# Changing a minibinder against a DUF4174 protein

The starting design was a helical minibinder of 84 residues, modelled against a DUF4174 domain-containing protein from Rhodobacterales.

Target sequence: MKHVLSLVFTSFIATMSMAQAAVEGADDPIILSDEVVDLDDFLWSKRPVLIFADSPNDPRFIEQMGYITERLSVLEERDVVVITDTDPGQQRDLRRKLRPRGFTLVLVGKDGVIYLRKPVPWQVREITRTIDKLPVRQQELRDRRPGGS

Starting binder: SITKEEAAEIYLKKFEEMLKDPKVSKGQKNLMKYAIRYAKKFLETGKPKYIRYLFDSAYYIYVLGGDKEAVKELIEKYVEPVLN

In silico complex, binder last:
């Protein structure tokens, strides 16, 4: 019976993720797990932060998700979506495209370009610093100010 | 068995209670706030994506530690019957 929890929960999540539609607007999720994801669906809308690990028990994955969940609102304000893949045996398309080895953190800009690729956890502050230096982000901030150009 | 609506109501009440528990970590509490929002949106709209987002949030609350037994108990008591 106790082993059923992990199997049933994992199966339910995997089944639900296969049915998920494209992410939009205020009802967008902040974290997607174990999902068939097309990064082109996020172009000019979201900044994917991809987190690869060999298992959900990888200490680096747990550390990174701890940092992320402590600062979710800061990431959401920058249109970040966190996408995790902790099962290399599933061979999802993102793994084939990005070819991570072990723990890997990737930041993709709204333009679809990779701006970070790191083999160790990073603090959210470092991720947002990288985002805030990007031309697309700087233009977003200009557009918010009265009289901006 | 428990319907998805009943599970969402149970999760909503349980996470609201757990937000008051000092043993629950800040990261877990932040996720519980999102889970509560998704549960409410599911109950209001019936859209399947919101129950998925609720269950994803519960999964990460479990993975991140803190009071793993409280989240594990919630999953065993209320999610497994809905899935069976």
């Amino acid at each position: 019976m106790k082993h059923v929890l992990s199997l049933v929960f994992t199966s339910f999540i995997a089944t639900m993720s296969m049915a998920q539609a494209a992410v939009e607007g205020a009802d967008d999720p902040i974290i997607l797990s174990d999902e068939v994801v097309d990064l082109d669906d996020f172009l000019w809308s979201k900044r994917p932060v991809l987190i690869f690990a060999d298992s959900p028990n990888d200490p680096r994955f747990i550390e990174q998700m701890g940092y992320i969940t402590e600062r979710l609102s800061v990431l959401e304000e920058r249109d970040v979506v966190v996408i995790t893949d902790t099962d290399p045996g599933q061979q999802r398309d993102l793994r084939r495209k990005l070819r991570p080895r072990g723990f890997t953190l990737v930041l993709v800009g709204k333009d679809g370009v990779i701006y970070l690729r790191k083999p160790v956890p990073w603090q959210v502050r470092e991720i947002t610093r990288t985002i805030d230096k990007l031309p697309v982000r700087q233009q977003e901030l200009r557009d918010r100010r009265p009289g901006g150009s | 068995s428990i319907t998805k609506e009943e599970a969402a109501e149970i999760y909503l009440k349980k996470f609201e209670e757990m937000l008051k528990d000092p043993k629950v970590s800040k990261g877990q509490k932040n996720l519980m706030k999102y889970a509560i929002r998704y549960a409410k949106k599911f109950l209001e709209t019936g859209k399947p994506k919101y129950i998925r987002y609720l269950f994803d949030s519960a999964y990460y609350i479990y993975v991140l530690g803190g009071d793993k037994e409280a989240v594990k108990e919630l999953i065993e008591k209320y999610v497994e019957p809905v899935l069976n």

All structures and binding outcomes here came from a computer model, not from laboratory measurement.

The binder sat mainly on its second and third helices. On helix 2, L31 and Y34 lay against target L72, while N30 hydrogen-bonded to the target backbone at T69 and E70. On helix 3, Y50 and Y53 met target D27 and P29, and Y60 and L64 covered target M65. Helix 4 touched the target's N-terminal segment.

Each trial was made from, and compared with, the best design so far, called the parent.

## 1. Y53I

Binder Y53, which rested on P29 in a target loop, became isoleucine. The change was predicted to weaken binding. The model could not place this variant reliably, so its contacts were unknown. A short, branched side chain may cover proline less well than a flat ring does.

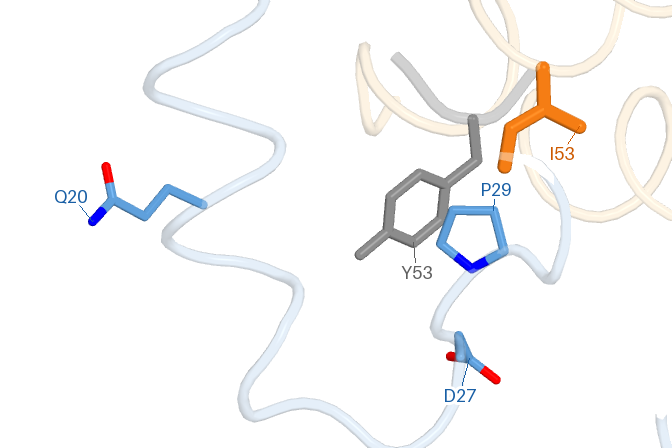
Y53I near target Q20, D27 and P29, with the old side chain gray, the new one orange and target residues blue. Here and below, any dashes link polar atoms that lie close in one sampled model; the text counts only contacts that most of the models share.

## 2. Y53R and E80I

Arginine replaced the same tyrosine over target P29, and isoleucine replaced binder E80, a helix 4 residue with no lasting target contact. The pair was a predicted loss. No dependable pose emerged. Removing the ring may again have mattered, but the two changes could not be separated.

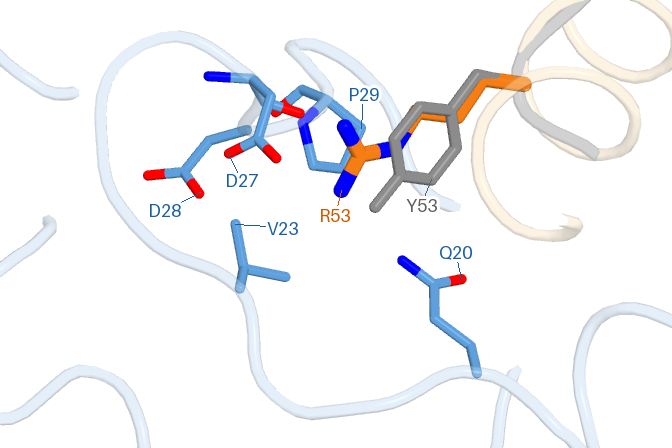
Y53R, overlaid on the parent's pose, near target D27, D28 and P29.

## 3. K41E and Y60R

Binder K41, which grazed target D27, became glutamate. Binder Y60, which lay against target I31, S33 and M65 and hydrogen-bonded to T84, became arginine. By the model, this variant was less likely to bind. Its placement was uncertain, but either a charge in a largely nonpolar patch or an acid beside target D27 could have been unfavorable.

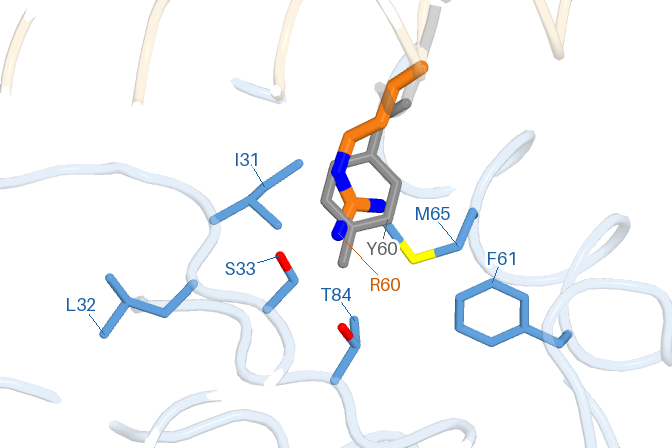
Y60R, overlaid on the parent's pose, among target I31, S33, F61, M65 and T84.

## 4. L31D and E76M

Aspartate replaced binder L31, which leaned on target T69 and L72. Methionine replaced the binder's own E76, on helix 4 and without a regular target partner. The variant was predicted to bind worse. It had no reliable pose, though burying a carboxylate against a leucine would be a plausible cost.

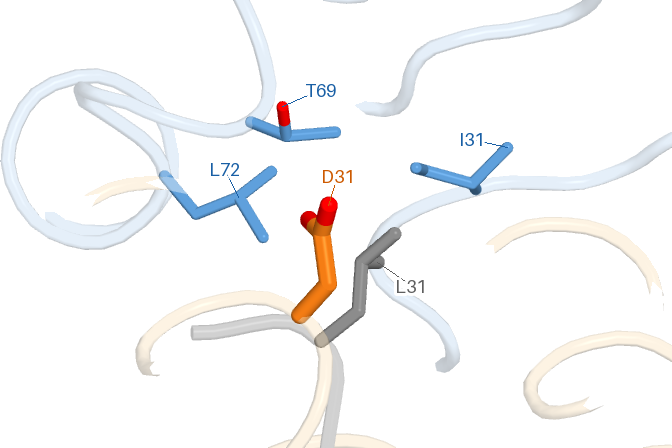
L31D, overlaid on the parent's pose, beside target I31, T69 and L72.

## 5. V63L and K68E

Binder V63 on helix 3, only brushing target P56 and F61, became leucine. Binder K68 on helix 4, which had no consistent contact, became glutamate. The result was a large predicted gain, and this design became the parent.

L63 reached target I62, and E68 formed a salt bridge with target K2. Helix 4 also gained contacts with target V8 and F12, while binder F55 left F12. Longer nonpolar reach and complementary charge may both have helped.

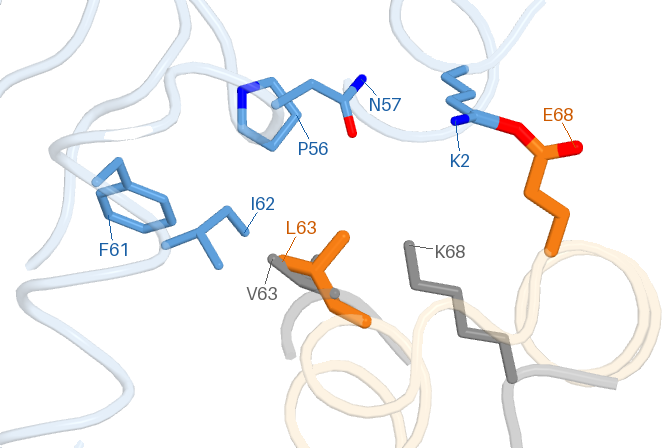
V63L and K68E with target K2, P56, F61 and I62.

## 6. Y60F

Binder Y60 sat among target I31, S33, F61 and M65, hydrogen-bonding to T84. Phenylalanine removed only its hydroxyl. This was predicted to strengthen binding and was carried forward.

F60 kept those neighbors and now packed against target T84, suggesting that the site suited a wholly nonpolar ring. Elsewhere, binder Y53 gained target L32 and binder Y38 bonded to the backbone of target D28, although E68 lost its packing against target K2.

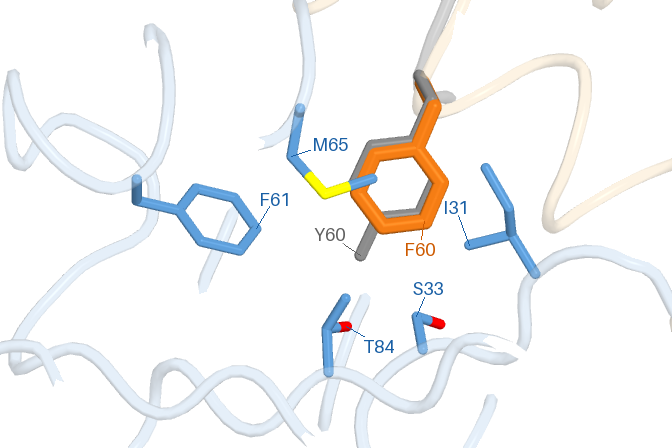
Y60F among target I31, S33, F61, M65 and T84.

## 7. L31M

Binder L31, now touching target I31 and L72, became methionine. The model predicted weaker binding. M31 kept target I31 but traded L72 for T69, and binder Y38 lost its hydrogen bonds to the target backbone at D28 and I30. Leucine's branched shape, as well as its nonpolar character, may have helped seat helix 2.

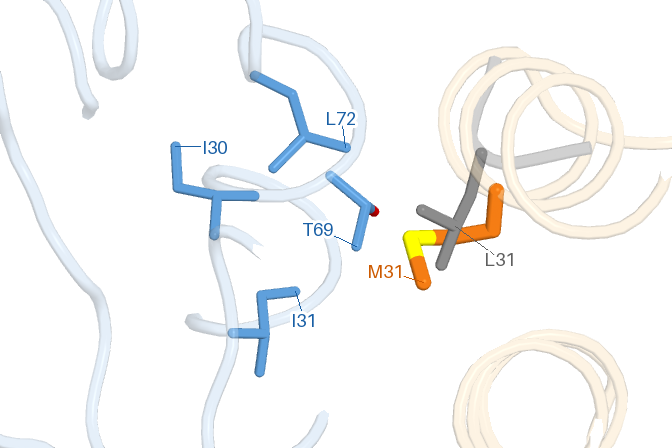
L31M beside target I30, I31, T69 and L72.

## 8. Y53H

Histidine replaced binder Y53, which spanned target P29 and L32. A large predicted loss followed. H53 held only P29, and binder Y38 lost its bond to the backbone of target D28. The smaller, more polar ring probably could not cover the surface that tyrosine did.

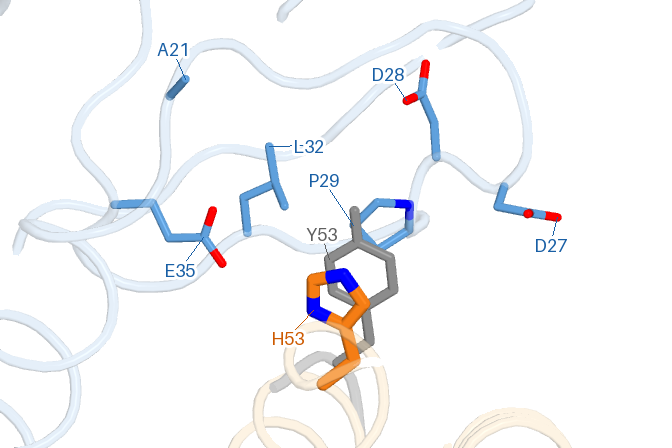
Y53H near target D28, P29 and L32.

## 9. R52Y and Y59L

On helix 3, binder R52, salt-bridged to target E35, became tyrosine, and Y59, just within reach of target P56, became leucine. The variant was predicted to bind far worse.

The binder shifted, with Y52 meeting target A19, Q20 and V23, and L59 meeting target F9 and F12. The salt bridge disappeared, and helix 2 lost packing against target L72 and E76. The new contacts apparently did not make up for the old ones.

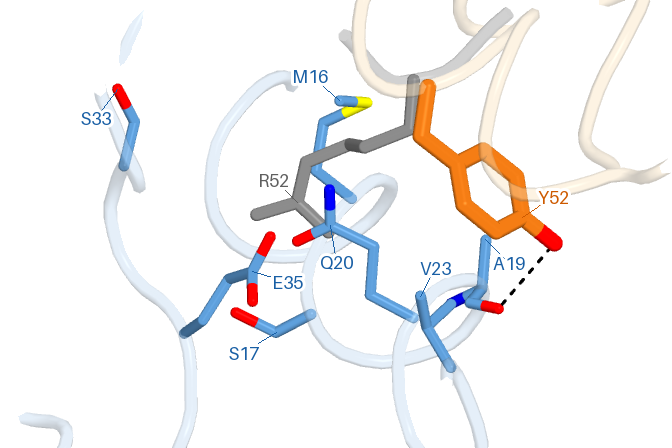
R52Y with target A19, Q20, V23 and E35.

## 10. F42M and S57N

Binder F42 on helix 2 became methionine, and S57 on helix 3 became asparagine. Neither had touched the target consistently. By the model, the variant was more likely to bind, and it became the parent.

M42 still had no regular partner, and N57 only skimmed target I30. Binder L31 exchanged target I31 for T69, and binder D56 lost a hydrogen bond to target S33. These contacts did not explain the gain.

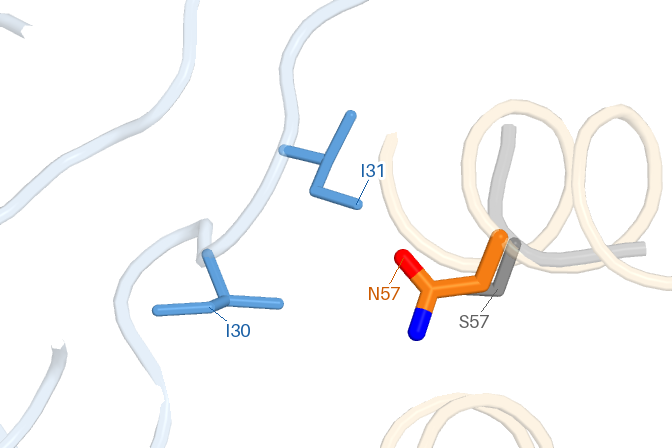
S57N near target I30 and I31.

## 11. K26R and F60Y

Binder K26, which grazed target E70, became arginine, and F60, nestled among target I31, S33, F61, M65 and T84, returned to tyrosine. Together the changes were predicted to weaken binding.

R26 only brushed target E70 and R71. Y60 regained its hydrogen bond to target T84, but binder L64 lost target M65. In light of trial 6, the hydroxyl was the likelier cause: a buried hydrogen bond does not always repay the cost of shedding water.

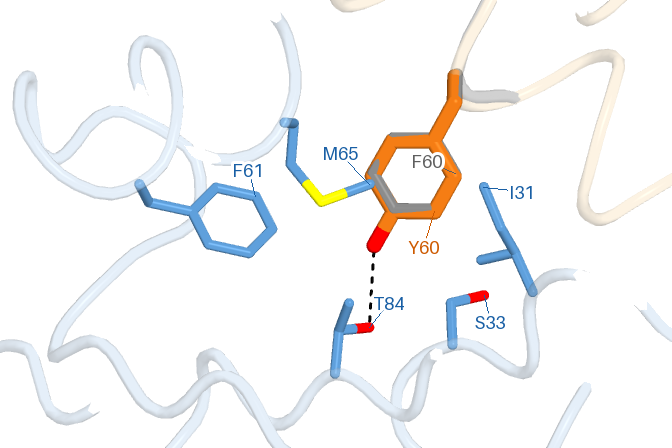
F60Y, with the parent overlaid on the new pose, among target I31, S33, F61, M65 and T84.

## 12. R37Q

Glutamine replaced binder R37, which had begun in a salt bridge with target E76 but now only skirted target A26, D27 and E76. Predicted binding was about unchanged, and the parent was kept. Q37 made no lasting contact, suggesting that the arginine had been contributing little by this stage.

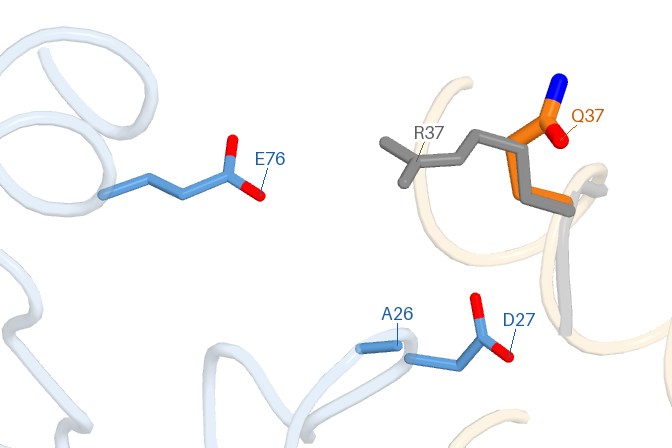
R37Q near target A26, D27 and E76.

## 13. D56Y

Binder D56 on helix 3 became tyrosine. The aspartate had lain against target L32 and S33 and bonded to the S33 backbone, close to the like charge of target E35. The variant was much less likely to bind, by the model.

Y56 reached target F12 and hydrogen-bonded to target T84 and the L32 backbone. However, the binder moved, and helix 2 lost packing against target I30, L72 and E76. The added bulk probably cost more than removing the charge repulsion saved.

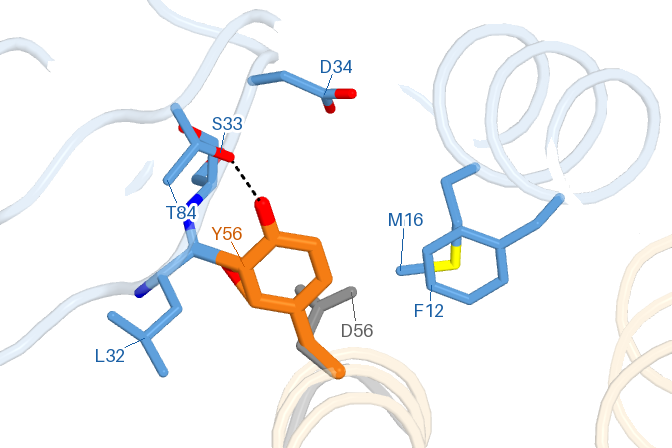
D56Y, with the parent overlaid on the new pose, near target F12, L32, S33 and T84.

## 14. D56H and L64F

Histidine replaced binder D56 beside target L32 and S33, and phenylalanine replaced binder L64, which rested on target M65 and T69. The predicted loss was large.

H56 added target F12 and I31, and F64 added target G66. Yet the binder changed position, Y53 losing target L32 and F60 losing target S33 and T84. Either larger side chain may have crowded the interface.

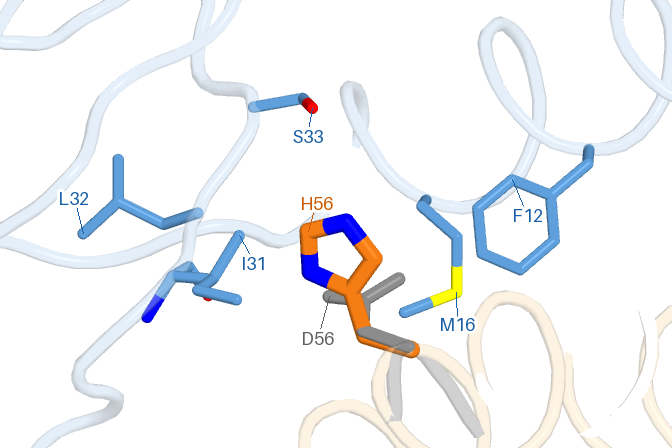
D56H, with the parent overlaid on the new pose, near target F12, I31, L32 and S33.

## 15. Y50K and Y53F

Binder Y50, lying against target D27, became lysine, and Y53, covering target P29 and L32, became phenylalanine. The pair was predicted to weaken binding greatly. Without a trustworthy pose, the cause remained open: the missing ring at 50, the missing hydroxyl at 53, or both could have mattered.

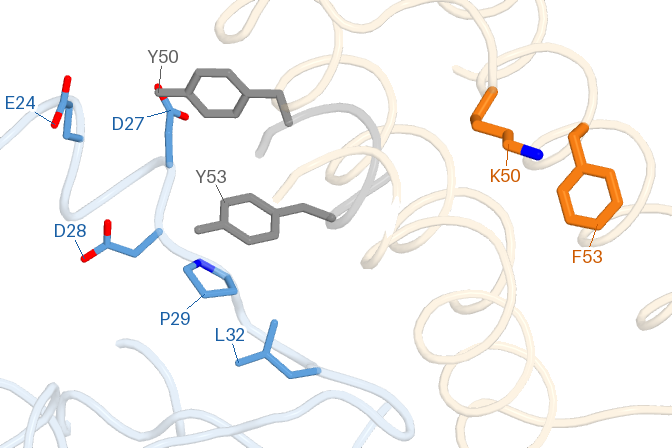
Y53F and Y50K, overlaid on the parent's pose, near target E24, D27, P29 and L32.

## 16. L63V

Binder L63, in contact with target I62, returned to valine. The variant was predicted to bind worse, so leucine stayed. V63 made no persistent contact, and binder L64 lost target M65. This single reversal suggested that leucine's reach supplied at least part of the gain in trial 5.

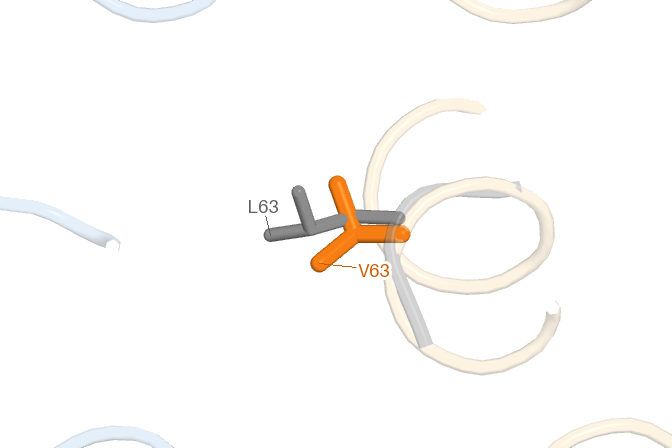
L63V, with the parent overlaid on the new pose and no target residue near enough to draw.

## The resulting design and what the target wants

The best design came from trial 10 and carried F42M, S57N, Y60F, V63L and K68E. It was predicted to bind far better than the start, with a confidently modelled interface.

Final binder: SITKEEAAEIYLKKFEEMLKDPKVSKGQKNLMKYAIRYAKKMLETGKPKYIRYLFDNAYFIYLLGGDEEAVKELIEKYVEPVLN

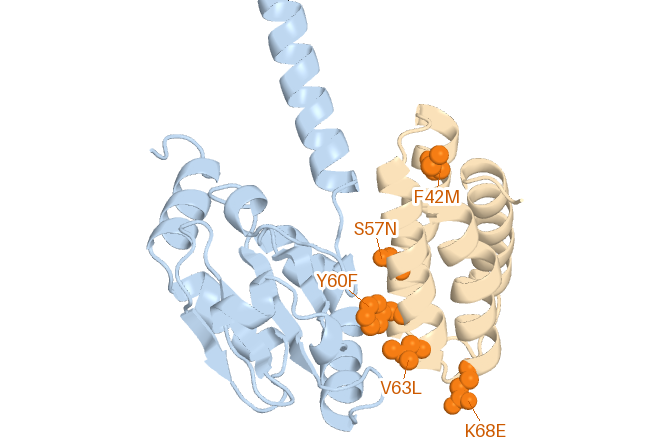
The final complex, with the target pale blue, the binder pale orange and side chains that differ from the start as orange spheres.

The predictions favored a nonpolar center on helix 3: phenylalanine at binder position 60 among target I31, F61, M65 and T84, leucine at 63 reaching target I62, and leucine at 64 over target M65 and T69. They also favored tyrosine at 53 across target P29 and L32, and leucine at 31 against target L72.

Polar contacts surrounded this center. Binder N30, Y34 and Y38 supplied hydrogen bonds, while K41, K47, K49 and R52 paired with the target's acidic E24, D27 and E35, though none was tested alone. M42, N57 and E68 were likewise supported only as parts of paired changes.

The predictions argued against a bulky ring at binder position 56 or replacing the tyrosine at 53 and, less directly, against charge at 31 or 60. Larger side chains that gained contacts of their own were disfavored when the rest of the binder moved out of place.